# Changing a minibinder against a Lysobacter sigma factor

The target is an RNA polymerase sigma-70 factor, ECF subfamily, from Lysobacter.

Target sequence: MDRHTIDANFEAKLQAHAGIVRKVAGSYAWSPHDRDDLMQDIVAALWQAWPTYDINRPFSTWMYRVALNVAISNVRGETRRRRHHIAYDPDLHDCEASTQSHEDDEHLALLQRAMQSLDPMNRALLMLYLDERSHREIAEVLGISESNVGTKLTRLKDRLRTTLAAA

Starting binder: SQAEALFDFMISFLKELLASPEELTFEDARARLRVAVRRDPDRFSPSALRQVLRWAFRLYQLIRPQ

The predicted pose of the binder on its target:
Amino acid sequence: MDRHTIDANFEAKLQAHAGIVRKVAGSYAWSPHDRDDLMQDIVAALWQAWPTYDINRPFSTWMYRVALNVAISNVRGETRRRRHHIAYDPDLHDCEASTQSHEDDEHLALLQRAMQSLDPMNRALLMLYLDERSHREIAEVLGISESNVGTKLTRLKDRLRTTLAAA
Amino acid sequence: SQAEALFDFMISFLKELLASPEELTFEDARARLRVAVRRDPDRFSPSALRQVLRWAFRLYQLIRPQ
């Protein structure tokens, strides 16, 4: 496949599944600026990994794997987070400003609220579950066993019950 | 904000589903959503309400007692 054909196929698939990039970036970066930066990083990583995409596997599964790897690595940059705590300003963490009245902003804000208190792995787990991925697909994306997915979902269930009782 | 209102609505709706003594199907949840929005039917877009239904029902399936 020549480069022109490869580029056109990637762009079409990226556009068809662009919601995944927005969903992941919104769950792992809270300010509009950091979200835009994370989205750019995710798209760059997808482009770099595109030649290795196995056409026999679902594109959305592959896309989630790449996007979540980038996003979780961004959160694990704890030096940024510790410096962010020192320089963190609630006005700079303006999630409400990113939730303008159009449809995509509303869905993103809903996802951000649902994910707000979860550690990075549980955020990925809940996001994939809400996106109706099977336990097998979740296991493939996260690199864990299907049995481990079941155990993690049970623990997530208990945490969510506690959160809902407090609310 | 509109984002906070949508989230609060989804959580309130999820709590209503969980309060049901009977196991609800997706169609049951959809019917209950139509009732829940009757007070202010233009408050949220149809797309936002579809997303609320999808996520609330998936969370219901996860959380509900077996």
């Amino acid at each position: 496949m020549d480069r022109h054909t490869i580029d056109a196929n990637f762009e079409a698939k990226l556009q068809a599944h662009a919601g995944i990039v927005r969903k992941v970036a919104g769950s792992y970066a809270w300010s509009p600026h950091d979200r835009d930066d994370l989205m750019q990083d995710i798209v760059a990583a997808l482009w770099q990994a595109w030649p290795t995409y196995d056409i026999n596997r679902p594109f959305s599964t592959w896309m989630y794997r790449v996007a979540l790897n980038v996003a979780i690595s961004n959160v694990r940059g704890e030096t940024r987070r510790r410096r962010h705590h020192i320089a963190y300003d609630p006005d700079l963490h303006d999630c409400e400003a990113s939730t303008q009245s159009h449809e995509d902003d509303e869905h993103l804000a809903l996802l951000q609220r649902a994910m707000q208190s979860l550690d990075p792995m549980n955020r990925a787990l809940l996001m994939l579950y809400l996106d109706e991925r099977s336990h097998r697909e979740i296991a493939e994306v996260l690199g864990i066993s299907e049995s481990n997915v079941g155990t993690k979902l049970t623990r997530l269930k208990d945490r969510l019950r506690t959160t809902l009782a407090a609310a | 904000s509109q984002a906070e209102a949508l989230f609060d609505f989804m959580i309130s709706f999820l709590k209503e589903l969980l309060a049901s003594p009977e196991e609800l199907t997706f169609e049951d949840a959809r019917a209950r959503l139509r009732v829940a929005v009757r007070r202010d039917p233009d408050r949220f877009s149809p797309s936002a309400l579809r997303q609320v239904l999808r996520w609330a029902f998936r969370l219901y399936q996860l959380i509900r007692p077996q």

Nothing here is measured; every structure and outcome is a computed prediction.

## Phe7 to Met

Problem: In the starting binder, our first baseline, Phe7 in helix 1 rests against target Leu110, Arg113 and Ala114. Is binding predicted to be better with Met?

Solution: No, about the same, so the baseline stays. Met reaches the same residues, suggesting that a flexible nonpolar chain can substitute for the ring.

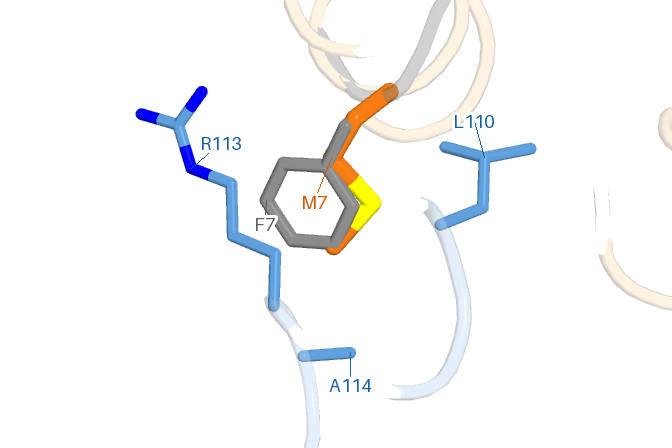
Phe7 to Met, with the old side chain gray, the new one orange, and target Leu110, Arg113 and Ala114 blue. Each close-up shows one of several predicted models, with close polar atoms joined by dashes; the discussion ignores those that don't recur across predictions.

## Lys15 to Leu

Problem: Binder Lys15, in helix 1, touches target Leu164 and hydrogen-bonds to the target backbone at Ala167. Does Leu compromise predicted recognition?

Solution: Yes, recognition is compromised. The mutant cannot be placed reliably, perhaps because a hydrocarbon side chain cannot donate that hydrogen bond.

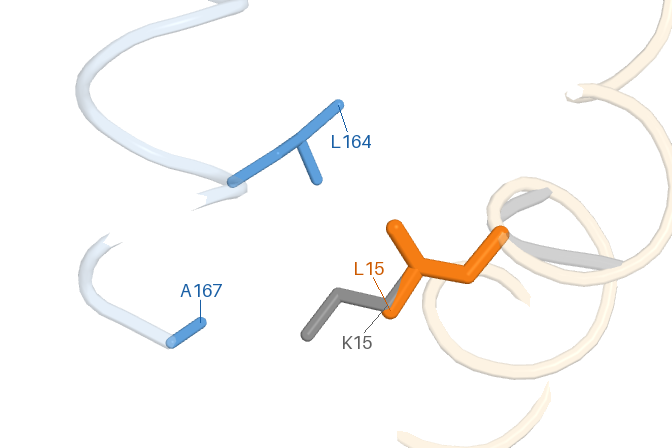
Lys15 to Leu, overlaid on the baseline pose beside target Leu164 and Ala167.

## Leu62 to Val

Problem: Binder Leu62, in helix 3, lies against target Tyr129 and Lys157. Is the binder improved by Val?

Solution: It appears not; predicted binding worsens. No dependable arrangement emerges, and Val may be too short or too poor a helix former.

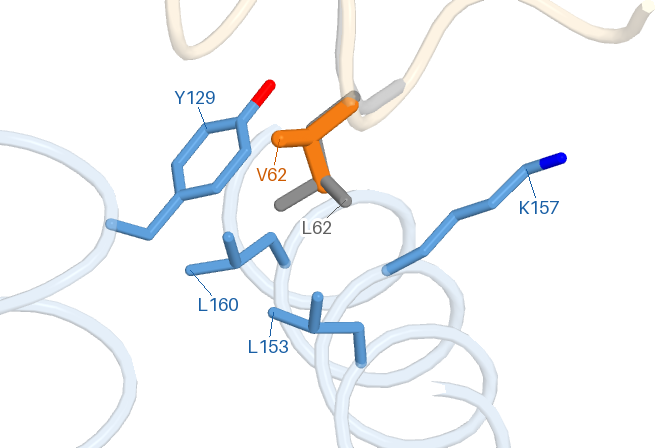
Leu62 to Val, overlaid on the baseline pose near target Tyr129 and Lys157.

## Leu62 to Asp

Problem: Asp replaces the same binder Leu62, against target Tyr129 and Lys157. Rate the change: helps, hurts, or neutral?

Solution: It hurts predicted binding and leaves the binder's position uncertain. Despite the nearby lysine, burying a charge here probably costs too much.

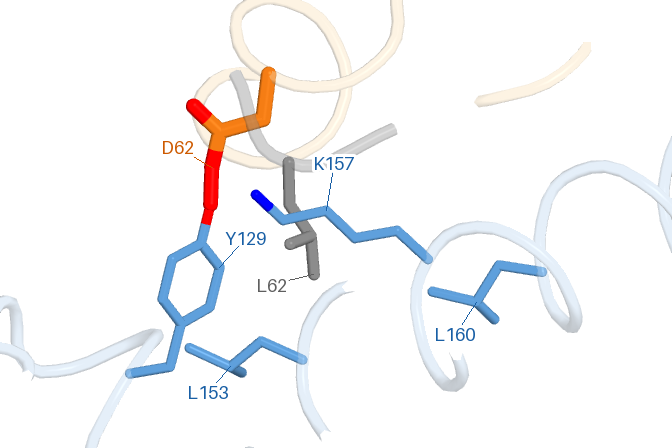
Leu62 to Asp, with target Tyr129, Leu153, Lys157 and Leu160.

## Arg58 to Ile

Problem: Binder Arg58, in helix 3, hydrogen-bonds with target Tyr129 and touches both it and Glu132. Does the Ile mutant retain, exceed, or fall short of the baseline's predicted binding?

Solution: It retains it, and Arg stays. Ile loses the hydrogen bonds but adds contact with target Leu130, plausibly an even trade.

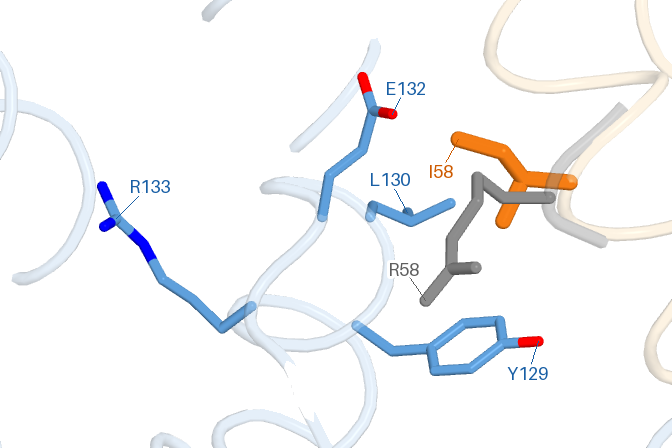
Arg58 to Ile, with target Tyr129, Leu130 and Glu132.

## Trp55 to Leu

Problem: Binder Trp55, in helix 3, spans target Leu110, Leu111 and Leu130. Is binding predicted to be better with Leu?

Solution: No, about the same, and Trp stays. Leu reaches only target Leu130, though a new hydrogen bond from the backbone of binder Leu62 to target Tyr129 may compensate.

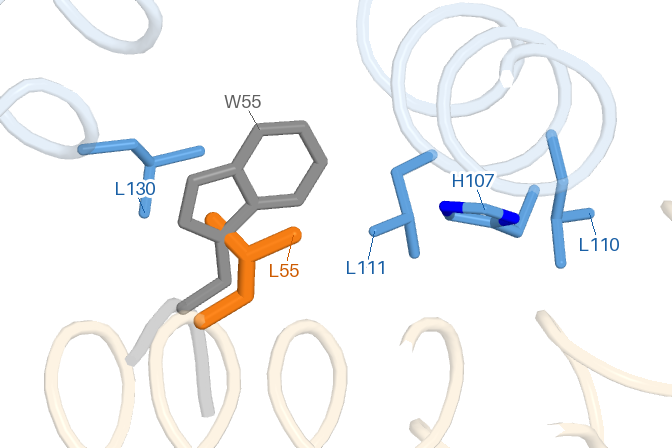
Trp55 to Leu, with target Leu110, Leu111 and Leu130.

## Leu62 to Pro

Problem: Binder Leu62 meets target Tyr129 and Lys157 from late in helix 3. Does Pro compromise predicted recognition?

Solution: Yes, it does, and the modelled complex becomes unreliable. Proline lacks the backbone NH that helices use for hydrogen bonding, so it may distort this segment as well as remove leucine's packing.

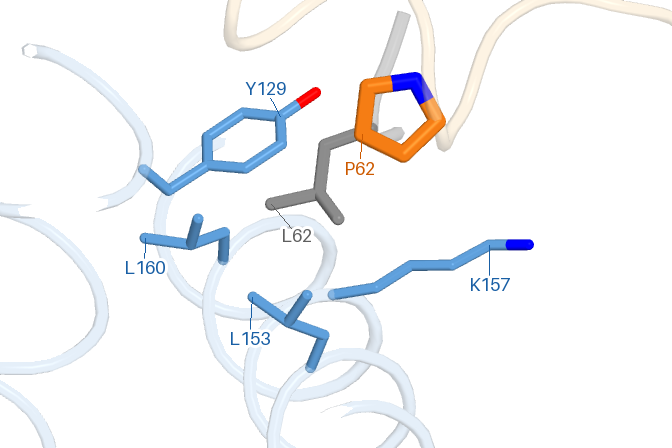
Leu62 to Pro, overlaid on the baseline pose near target Tyr129 and Lys157.

## Lys15 to Ile

Problem: Binder Lys15 contacts target Leu164 and the backbone of Ala167. Is the binder improved by Ile?

Solution: It appears not; predicted binding worsens. As with Leu, there is no trustworthy placement, which again suggests that lysine's polar tip matters.

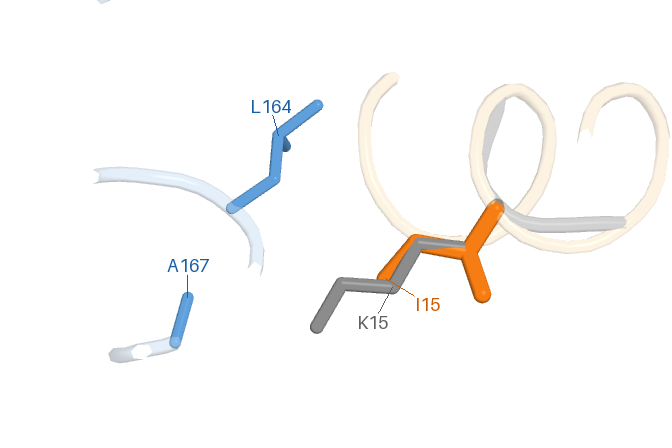
Lys15 to Ile, overlaid on the baseline pose beside target Leu164 and Ala167.

## Gln51 to Thr

Problem: Binder Gln51, in helix 3, leans on target His107. Rate the change to Thr: helps, hurts, or neutral?

Solution: It helps predicted binding, and Thr51 joins the baseline. Thr keeps the contact with target His107, hydrogen-bonds to it and also touches Leu110. Its compact pairing of hydroxyl and methyl seems to suit this partly polar spot, although binder Arg54 loses its salt bridge to target Glu132.

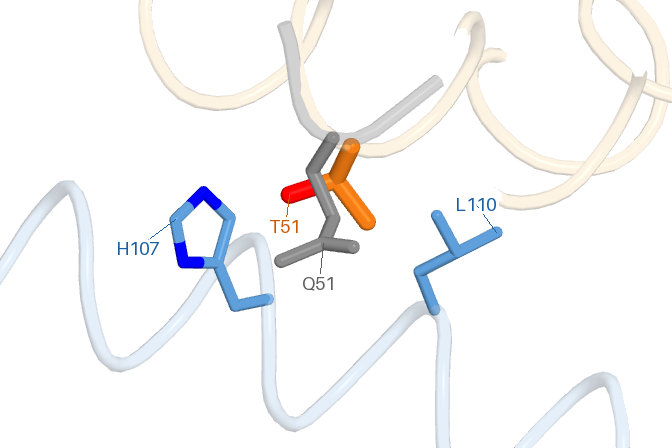
Gln51 to Thr, with target His107 and Leu110.

## Arg58 to Lys

Problem: Binder Arg58 touches target Tyr129 and Glu132, its side chain bonding to the Tyr129 backbone. Does the Lys mutant retain, exceed, or fall short of the baseline's predicted binding?

Solution: It falls short. Lys keeps the packing but loses that side-chain hydrogen bond and gains nothing in return. Positive charge alone is apparently insufficient.

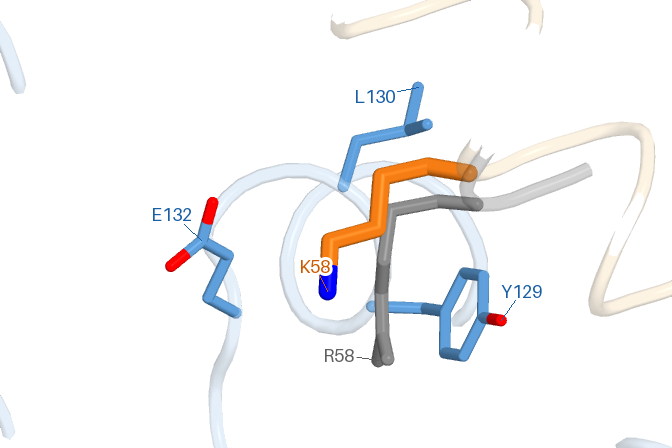
Arg58 to Lys, with target Tyr129, Leu130 and Glu132.

## Phe7 to Tyr

Problem: The ring of binder Phe7 covers target Leu110, Arg113 and Ala114. Is binding predicted to be better with Tyr?

Solution: Yes, far better, and Tyr7 enters the baseline. The ring keeps the same neighbours, while binder Glu4 now meets target Arg113 and binder Arg54 regains its salt bridge to target Glu132. The hydroxyl may subtly reseat the binder, but it shows no hydrogen bond to the target, and the contacts do not fully explain so large a gain.

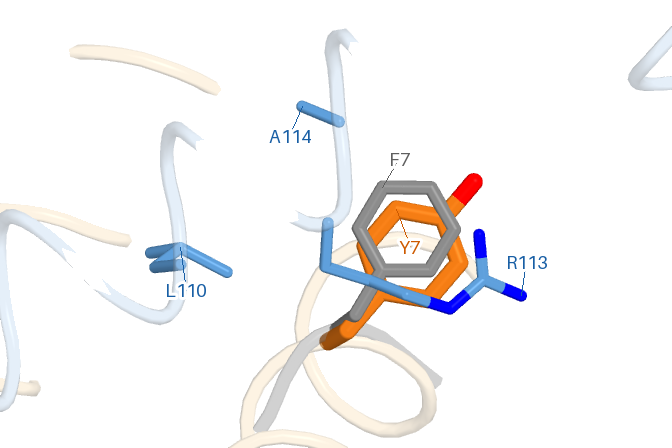
Phe7 to Tyr, with target Leu110, Arg113 and Ala114.

## Lys15 to Leu, alongside Tyr7 and Thr51

Problem: Binder Lys15 now rests on target Leu164 and Ala167, still bonding to the latter's backbone. Does Leu compromise predicted recognition here?

Solution: Yes, severely. Leu keeps only target Leu164, and binder Glu4 parts from target Arg113. Nonpolar contact seems unable to replace the hold on target Ala167.

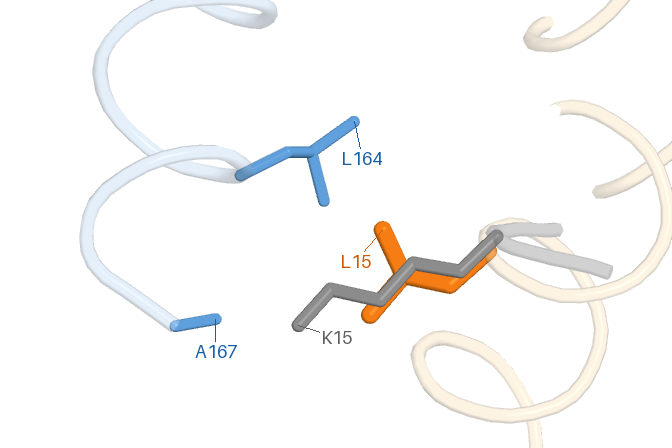
Lys15 to Leu, with target Leu164 and Ala167.

## Leu59 to Tyr

Problem: Binder Leu59, in helix 3, sits against target Leu130. Is the binder improved by Tyr?

Solution: It appears not; predicted binding worsens greatly. Tyr meets target Leu160 instead, and binder Trp55 loses target Leu110. The ring is probably too bulky and disturbs the surrounding fit.

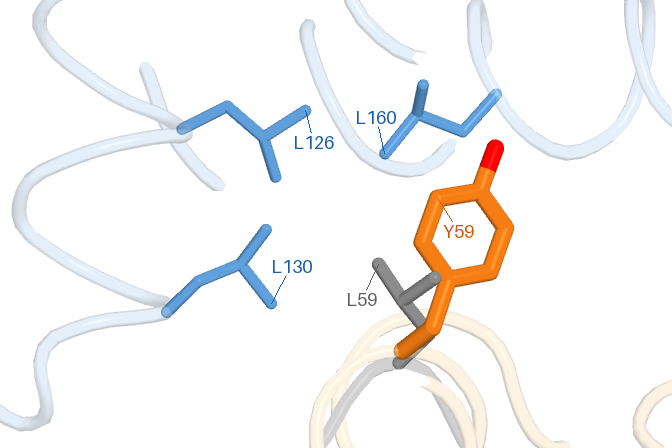
Leu59 to Tyr, with target Leu126, Leu130 and Leu160.

## Trp55 to Leu, alongside Tyr7 and Thr51

Problem: Binder Trp55 still bridges target Leu110, Leu111 and Leu130. Rate Leu on this baseline: helps, hurts, or neutral?

Solution: It hurts predicted binding badly. Leu touches target His107 and Leu110, and binder Thr51 loses its hydrogen bond to that histidine. New polar contacts with target Glu103 and Glu106 suggest that helix 3 shifts. The same change is neutral in the starting binder, so its cost appears to depend on the rest of the design.

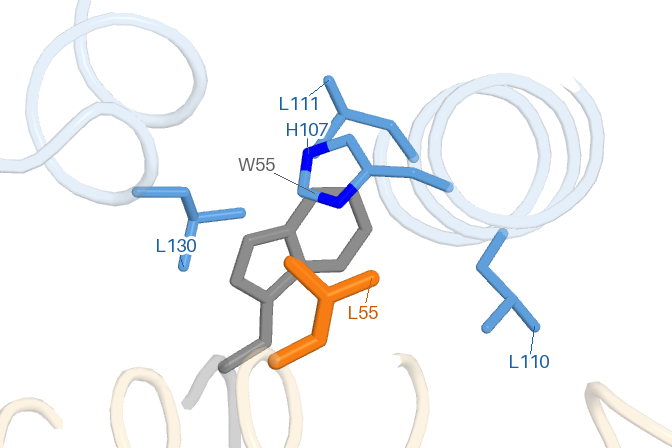
Trp55 to Leu, with target His107, Leu110, Leu111 and Leu130.

## Leu6 to Ile

Problem: Binder Leu6, in helix 1, now touches target Leu110. Does the Ile mutant retain, exceed, or fall short of the baseline's predicted binding?

Solution: It falls short. Ile keeps that contact, but binder Glu4 loses target Arg113. Branching next to the backbone may nudge the helix, though the contacts give little explanation.

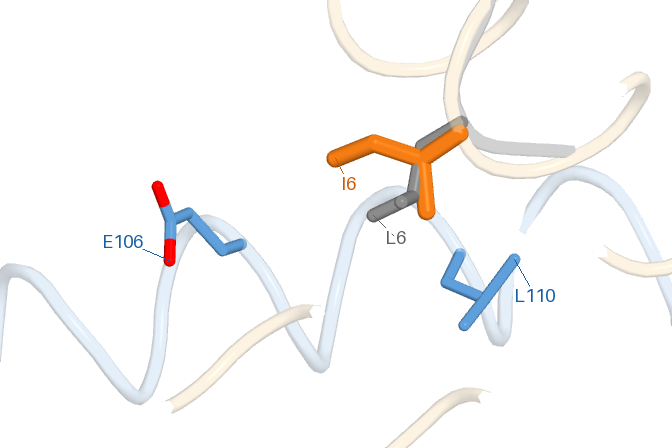
Leu6 to Ile, with target Glu106 and Leu110.

## Gln2 to Lys

Problem: Binder Gln2, at the start of helix 1, only grazes target Glu106. Is binding predicted to be better with Lys?

Solution: No, about the same, so Gln stays. Lys finds no lasting partner on the target, probably remaining in solvent despite the nearby negative charge.

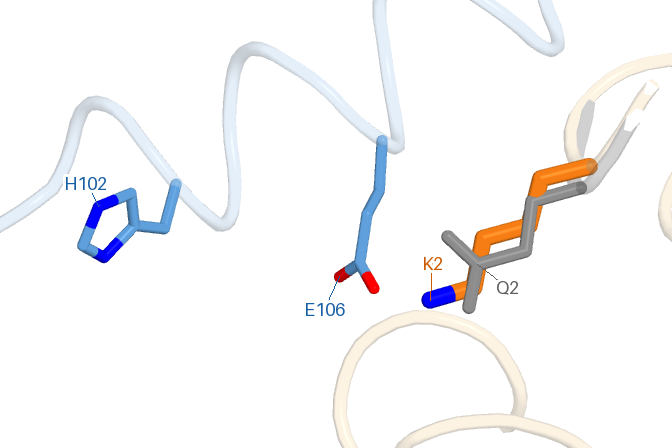
Gln2 to Lys, with target His102 and Glu106.

## Arg58 to Leu

Problem: Binder Arg58 still lies against target Tyr129 and Glu132, hydrogen-bonding with the tyrosine. Does Leu compromise predicted recognition?

Solution: No, recognition improves, and Leu58 joins the baseline. Leu gives up the side-chain hydrogen bond, keeps the one from its own backbone to target Tyr129, and adds packing against Leu130. Binder Arg54 also bonds to the target backbone at Leu130. Ile reaches that leucine too, without benefit on the starting baseline, so the gain may come from adding nonpolar contact while preserving the backbone bond.

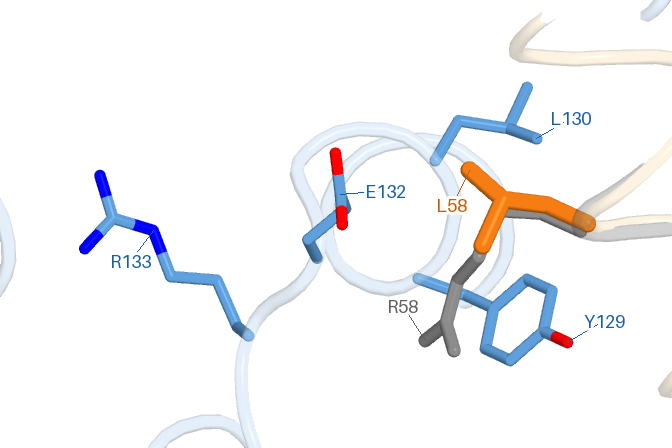
Arg58 to Leu, with target Tyr129, Leu130 and Glu132.

## Arg64 to Pro

Problem: Binder Arg64, in the loop after helix 3, just brushes target Arg161. Is the binder improved by Pro?

Solution: It appears not; predicted binding worsens sharply. No reliable complex remains to inspect. Proline may constrain the adjacent binder Ile63, whose backbone bonds to target Arg161.

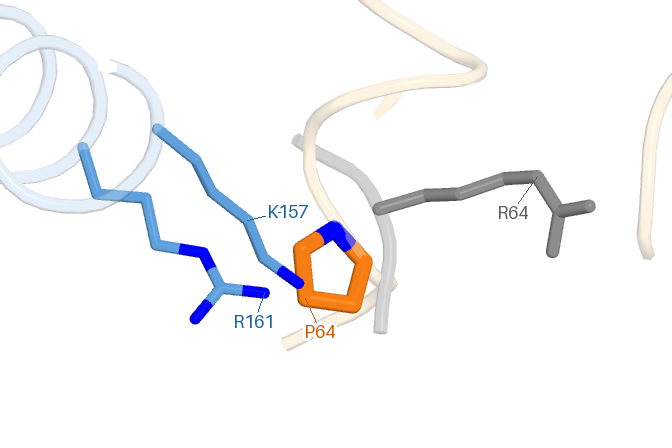
Arg64 to Pro, overlaid on the baseline pose near target Lys157 and Arg161.

## Arg54 to Tyr

Problem: Binder Arg54, in helix 3, forms a salt bridge with target Glu132 and bonds to the backbone of target Leu130. Rate Tyr: helps, hurts, or neutral?

Solution: It hurts predicted binding greatly, leaving the binder's placement unresolved. Uncharged Tyr cannot form the salt bridge, a likely part of the cost.

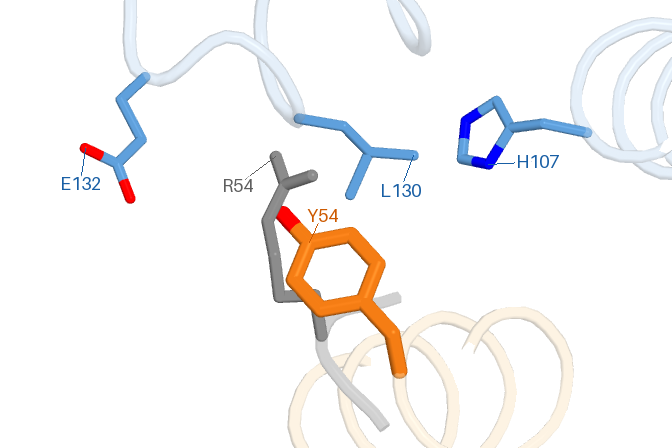
Arg54 to Tyr, with target His107, Leu130 and Glu132.

## Phe7 to Tyr, Gln51 to Thr and Arg58 to Leu together

The best design carries these three changes and is predicted to bind far better than the start, with a confidently modelled interface.

Final binder: SQAEALYDFMISFLKELLASPEELTFEDARARLRVAVRRDPDRFSPSALRTVLRWAFLLYQLIRPQ

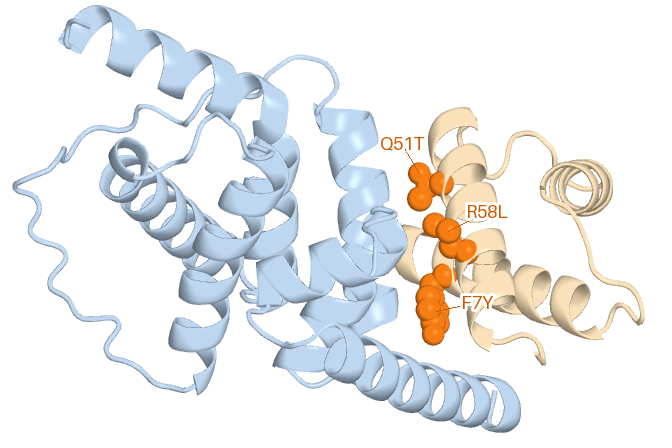
The final complex, with the target pale blue, the binder pale orange, and binder Tyr7, Thr51 and Leu58 as orange spheres.

## What this target wants from a binder

The predictions favor a nonpolar core presented by two binder helices. Helix 1 does best with Tyr7 against target Leu110, Arg113 and Ala114. Binder Leu6 and Met10 also cover target Leu110, while binder Ile11 and Leu14 meet target Leu164. Helix 3 favors the broad ring of Trp55 and leucines at 58, 59 and 62, which together cover target Leu110, Leu111, Tyr129 and Leu130. Binder Ile63 extends this surface to target Leu160 and Arg161.

Around that core, the predictions favor well-placed polar side chains: the binder's small Thr51 beside target His107, its Lys15 bonding to the target backbone at Ala167, and its Arg54 pairing with target Glu132. Binder Glu4 adds a salt bridge to target Arg113.

In the binder, the predictions argue against nonpolar replacements for Lys15, Tyr at 54 or 59, Lys at 58, Ile at 6, Val or Asp at 62, Pro at 62 or 64, and shrinking Trp55 once Tyr7 and Thr51 are in place.